The target is a DUF465 domain-containing protein from Acinetobacter, and the sequence used here may be just one domain of it. The site is a mostly helical surface that combines acidic side chains, small and aromatic residues, and lysines toward one end.

Target sequence: MIEQNQDNLGDLNKQILLAKQQVDHWGTVSTRGKTPEEAAQIDEQFYLANSNLKKLKKRRQDLVSKLNAKTSLPT

The starting design is a helical minibinder of 75 residues: SNMSKKEIILKVRELIEKAASAPLEEVDRYVEEISQYPADIVIAILQRMKSPESDFIYAKLLLLADFADERAALQ

Folding the sequences together gives this model.
Amino acid sequence: MIEQNQDNLGDLNKQILLAKQQVDHWGTVSTRGKTPEEAAQIDEQFYLANSNLKKLKKRRQDLVSKLNAKTSLPT
Amino acid sequence: SNMSKKEIILKVRELIEKAASAPLEEVDRYVEEISQYPADIVIAILQRMKSPESDFIYAKLLLLADFADERAALQ
Repeated sequence: MIEQNQDNLGDLNKQILLAKQQVDHWGTVSTRGKTPEEAAQIDEQFYLANSNLKKLKKRRQDLVSKLNAKTSLPT
Repeated sequence: SNMSKKEIILKVRELIEKAASAPLEEVDRYVEEISQYPADIVIAILQRMKSPESDFIYAKLLLLADFADERAALQ
């Protein structure tokens, strides 16, 4: 049976790059001429982008820890 | 509590604006009230506001451990 390891480091690093681009995007969106409700929607998108980036960084840290355990020596 | 993320964002924006225009002796009461909201949401709002007045409020919040920890997690 194939062991399920969907998270390779290269794929995660690409996802993190894209997530950083989303953080930069939502962090720089102008609210000029927008209502407080519209500005709050942009703030929410920035919050979600931050949350996604943190989640991906945690996932990468976990994968690195597993890979380091694997490379120390086989059982 | 049952507040949506958008409702929280609108309330926090209101509190930060009040704190930013408040007499100096009232600022700490507003900071205490703002600190009751999730640090990740509050920091997202402050990072987008970027005014001298709101940055002063942000600096006071960063003296609190959960806010400092959240700022560090976004690095």

All structures and binding effects described here are inferred by computation, not observed in experiments.

In the starting model, binder helix 1 lies along target P36, A40, D43, E44 and Y47. Helix 3 covers target D43, F46 and Y47 and reaches the backbone of W26 and V29, while helix 5 and the tail meet target N50, K54 and K57. Each candidate makes one substitution in the binder and is compared with the best design so far.

The first candidate, I9V, is predicted to weaken binding greatly. Binder I9, in helix 1, rests against target A40, D43 and E44. Valine keeps A40 and D43 but no longer reaches E44. Both side chains are nonpolar and beta-branched, so the extra carbon of isoleucine seems to be needed to fill this space.

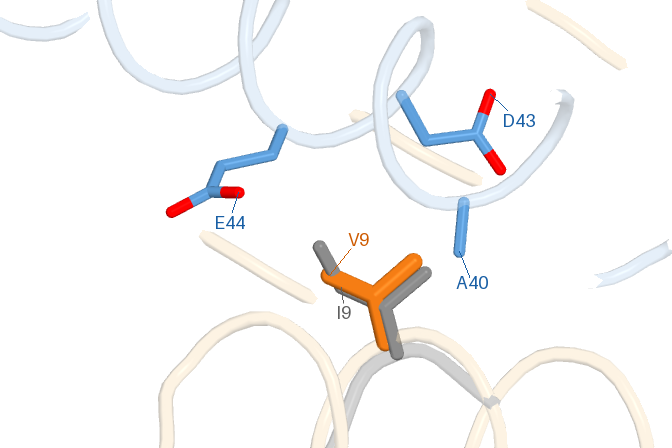
Binder substitution I9V, with the old side chain in gray, the new one in orange, and target A40, D43 and E44 in blue. Dashes in these pictures mark polar contacts in a single prediction; the text goes by what most predictions agree on, which may be fewer bonds.

With K6E, predicted affinity is essentially unchanged, and the starting design stays. Binder K6, also in helix 1, only grazes target A40, Q41 and E44, and glutamate brushes the same residues plus E37. Reversing a charge near acidic residues might be expected to matter, but these contacts are probably too loose for it to count.

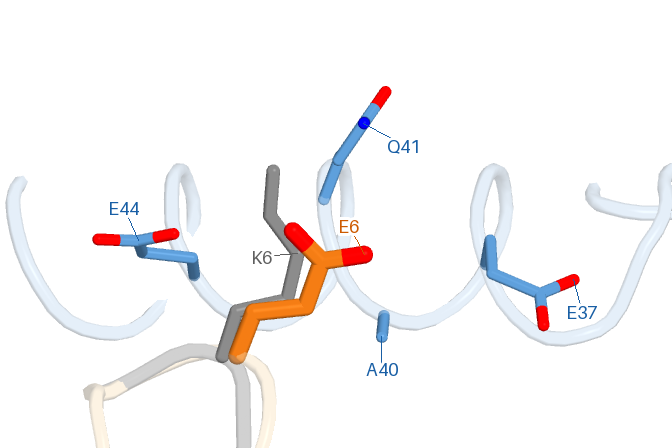
Binder K6E beside target E37, A40, Q41 and E44.

R48S comes out far behind in the prediction. From helix 3, binder R48 forms a salt bridge with target D43, lies against D43 and F46, and hydrogen-bonds to the backbone of W26 and V29. Arginine suits such a spot because its long chain ends in a charged group with several hydrogen-bond donors. The serine variant cannot be placed reliably on the target, so we can only infer that losing these interactions is the cause.

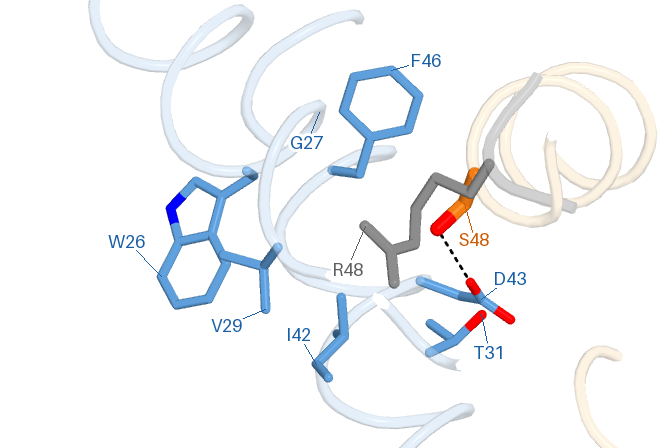
Binder R48S with nearby target residues, including W26, V29, D43 and F46.

For K5I, the predicted effect is positive. Binder K5, in helix 1, leans on the ring of target Y47, and isoleucine keeps that contact while adding one with E44. A compact nonpolar side chain is plausibly a better partner for the ring than a flexible, charged lysine. K5I is carried forward in the best design so far.

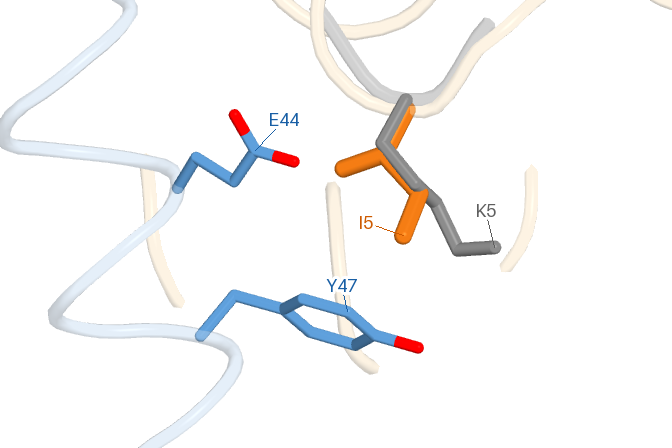
Binder K5I next to target E44 and Y47.

L74V is predicted to be very damaging. Binder L74, in helix 5, sits against target N50 and K54, whereas valine holds no stable contact with the target. Valine is shorter and less favorable in a helix, and either property could loosen this end of the interface. A hydrogen bond appears between binder D40 and target Y47, but evidently does not make up the loss.

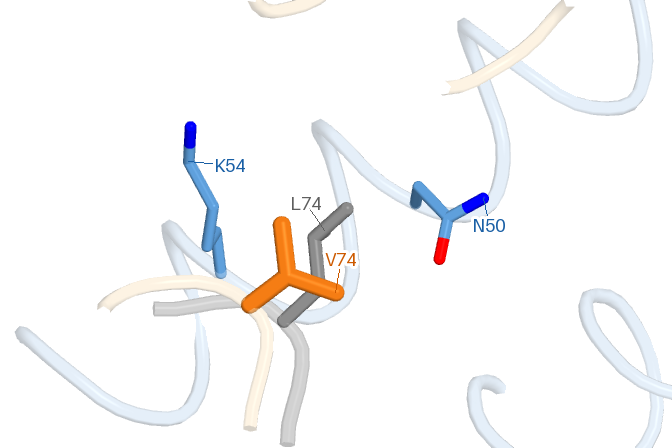
Binder L74V alongside target N50 and K54.

At the same position, L74F gives lower predicted affinity. Phenylalanine retains the contact with target N50 but loses K54. Elsewhere, binder I45 comes away from target D43, and binder D40 again hydrogen-bonds to target Y47. Since a smaller and a larger hydrophobic residue both fall short, the shape of leucine probably matters as well as its nonpolar character.

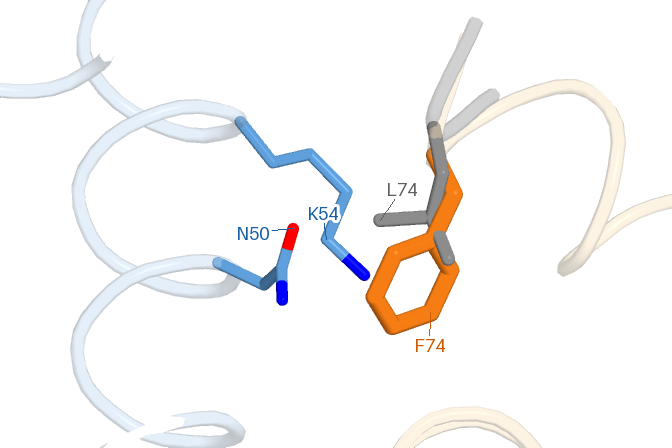
Binder L74F alongside target N50 and K54.

K6L is predicted to strengthen binding. In the best design so far, binder K6 rests on target Q41. Leucine covers both Q41 and A40, and binder R13 also settles against target A40. The small methyl side chain of alanine leaves room for a nonpolar partner to approach closely. Given that glutamate made little difference here, the gain more likely comes from this packing than from removing the positive charge. The best design so far now carries K5I/K6L.

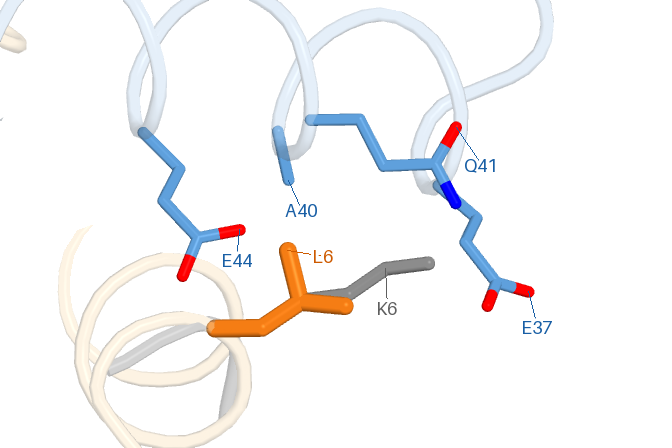
Binder K6L beside target E37, A40, Q41 and E44.

The predicted effect of E70W is negative. Binder E70, in helix 5, lies along target K54 and forms a salt bridge with it. Tryptophan cannot supply the opposite charge and, for all its bulk, only skims the lysine. The hydrogen bond from binder D40 to target Y47 turns up again, but the lost ion pair appears to count for more.

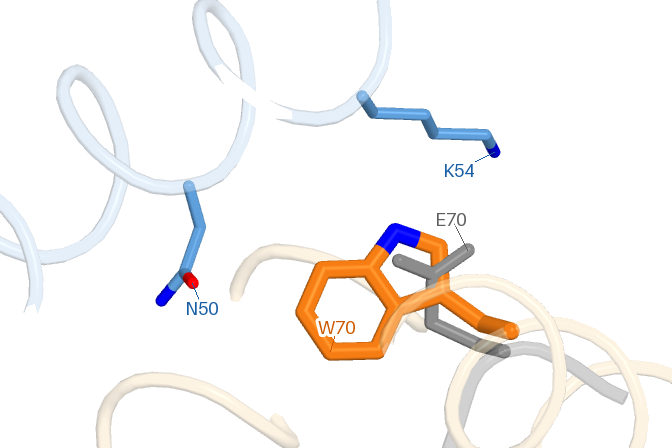
Binder E70W near target N50 and K54.

R48Q comes out behind in the prediction. Glutamine preserves part of what the arginine does, hydrogen-bonding to the backbone of target W26 and touching F46. Being shorter and neutral, it gives up the bond to V29 and both the packing and the salt bridge with D43. In helix 1, binder L10 picks up target P36 while binder R13 loses target A40. A polar side chain alone seems insufficient at position 48.

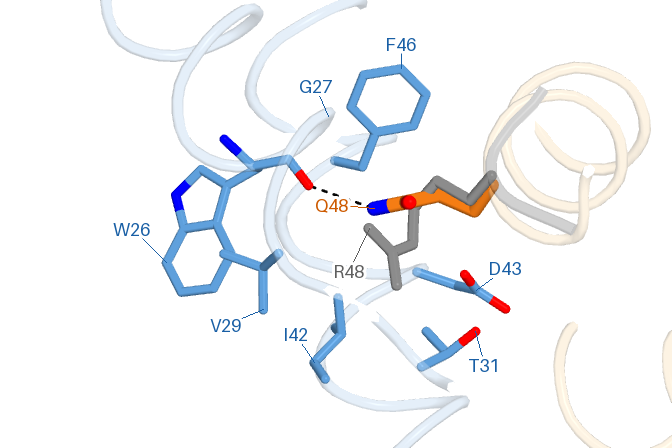
Binder R48Q with surrounding target residues, including W26, V29, D43 and F46.

Y37L is predicted to weaken binding. Binder Y37 sits in a loop, and neither it nor the leucine keeps a lasting contact with the target, so direct contacts do not explain the result. Binder R48 does lose its packing against target D43, which may mean that the tyrosine helps to position helix 3, though that is conjecture.

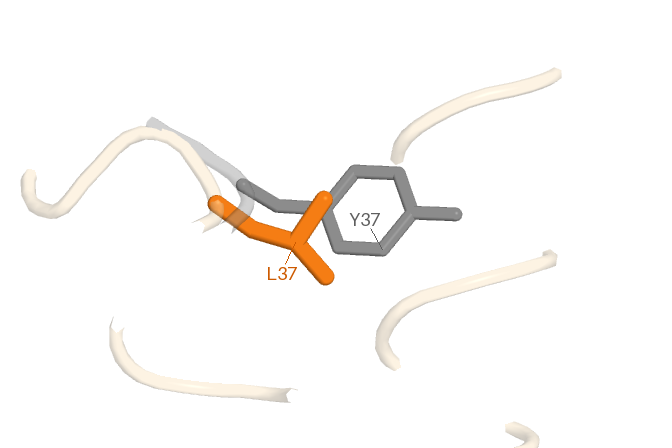
Binder Y37L, with no target residue close enough to be drawn.

Predicted affinity is lower with E70D. Aspartate has the same charge as glutamate but is a methylene shorter, and both the salt bridge and the packing with target K54 disappear. Binder L74 loses its contact with K54 as well. Taken with E70W, this suggests that position 70 needs a negative charge on a side chain long enough to reach the lysine.

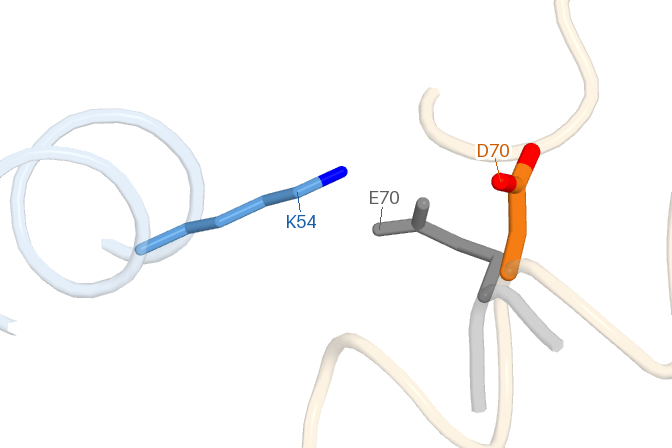
Binder E70D and target K54.

I5P is predicted to be tolerated, with no clear gain or loss, so isoleucine stays. Proline still lies against target Y47 but drops the contact with E44. That argues against E44 being the main source of the earlier gain from K5I, and points to a compact nonpolar group beside the ring. Proline is probably acceptable because position 5 is near the start of the helix, where it disrupts little backbone hydrogen bonding.

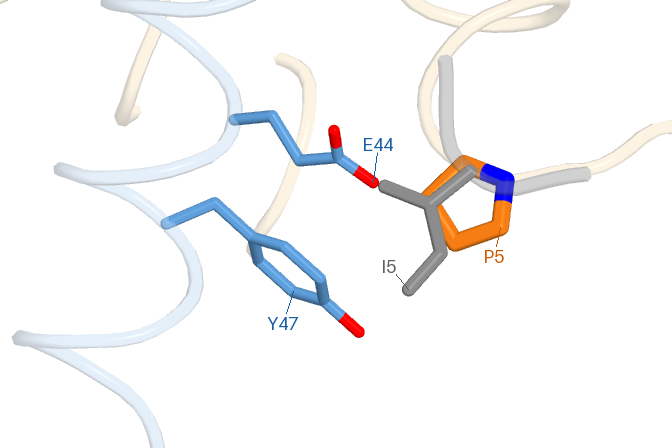
Binder I5P next to target E44 and Y47.

L10I comes out about level in the prediction and is not carried forward. Binder L10, in helix 1, rests on target A40, which the isoleucine only brushes. Loosening this contact has little apparent cost, so position 10 seems less sensitive to side-chain shape than its neighbor at position 9.

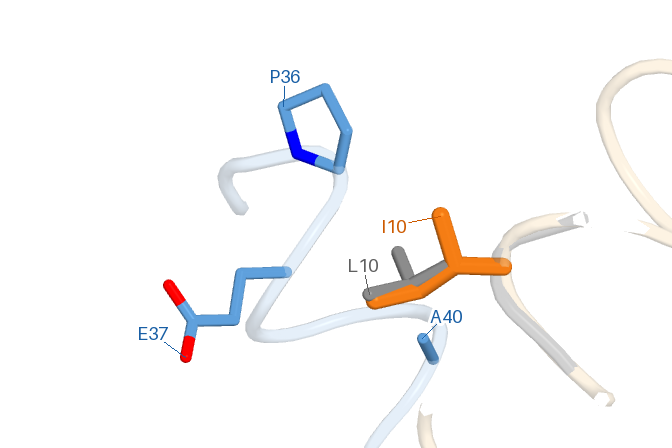
Binder L10I near target P36, E37 and A40.

R48S, now made in the K5I/K6L design, is predicted to be damaging. This time the complex can be modelled, and the serine hydrogen-bonds to target D43. The salt bridge, the packing against D43 and F46, and the backbone bonds to W26 and V29 are all gone. Around it, binder R13 leaves target A40 and bonds to T31, binder K50 bonds to the backbone of target G27, and binder L10 meets target P36. These scattered additions apparently cannot replace an arginine that ties several parts of the site together.

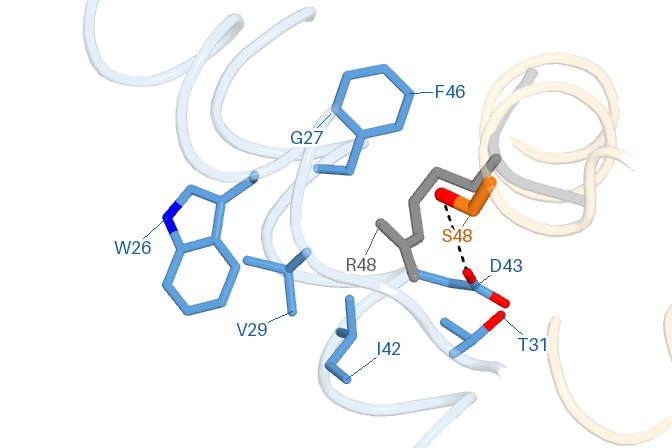
Binder R48S among target residues including W26, G27, V29, T31, D43 and F46.

For I9K, the predicted effect is strongly negative. Binder I9 fits against target A40, D43 and E44, but the lysine variant yields no dependable model of the complex, so its contacts cannot be read. Although the nearby acids might seem to invite a positive charge, this position more likely calls for snug nonpolar packing, and burying a charged group would be costly.

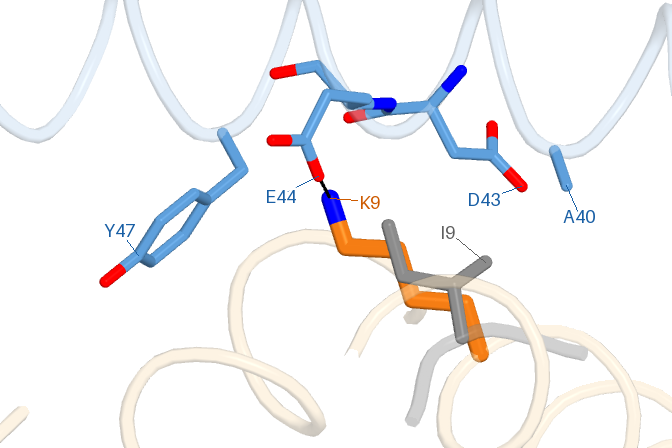
Binder I9K with target A40, D43, E44 and Y47.

I9A lowers predicted affinity. Like valine, alanine keeps target A40 and D43 and loses E44. Elsewhere, binder R13 shifts from target A40 to A39, binder L10 gains target P36, and binder D40 hydrogen-bonds to target Y47. Underfilling the space is again the likely problem, although the contacts do not clearly explain why alanine costs less here than valine did in the starting design.

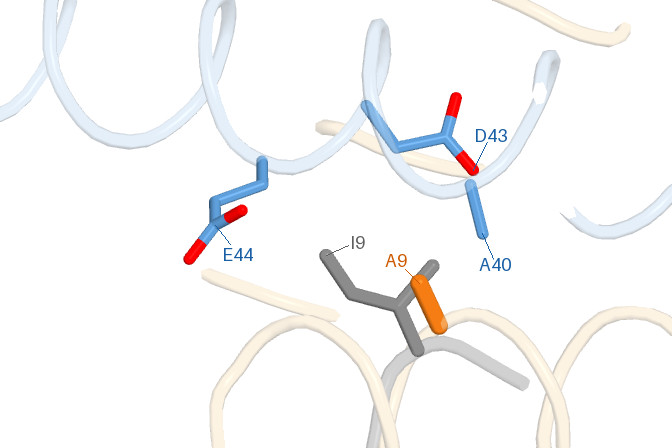
Binder I9A with target A40, D43 and E44.

The best design overall is K5I/K6L, which comes out far ahead of the starting design in the prediction and has a confidently modelled interface.

Final sequence: SNMSILEIILKVRELIEKAASAPLEEVDRYVEEISQYPADIVIAILQRMKSPESDFIYAKLLLLADFADERAALQ

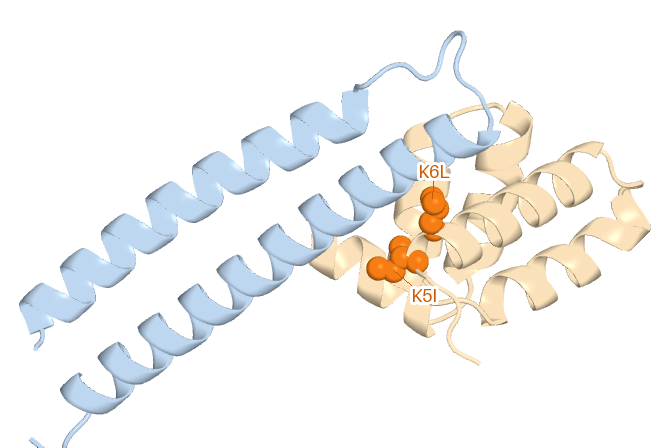
The final complex, with the target in pale blue, the binder in pale orange, and the side chains changed by K5I/K6L as orange spheres.

Against this target, the predictions favor a binder whose helix 1 presents a well-fitted nonpolar face. That means a compact residue such as isoleucine or proline at position 5 against target Y47, leucine at position 6 over target A40 and Q41, and isoleucine at position 9 spanning target A40, D43 and E44. Position 10 accepts leucine or isoleucine. Lysine is less favorable at positions 5, 6 and 9 despite the acids nearby, and smaller residues at position 9 are best avoided.

In helix 3, the predictions favor arginine at position 48, where it pairs with target D43, lies on F46 and bonds to the backbone of W26 and V29, a combination that neither serine nor glutamine reproduces. Binder R13 also pairs with target D43, and binder D40, I41, A44 and Q47 cover the patch formed by target F46 and Y47, though these positions were not varied. In helix 5, the preference is for glutamate at position 70 to reach target K54 and leucine at position 74 against target N50 and K54, with the shorter and bulkier replacements disfavored at both. The models also favor keeping binder Y37, even though it makes no steady contact with the target.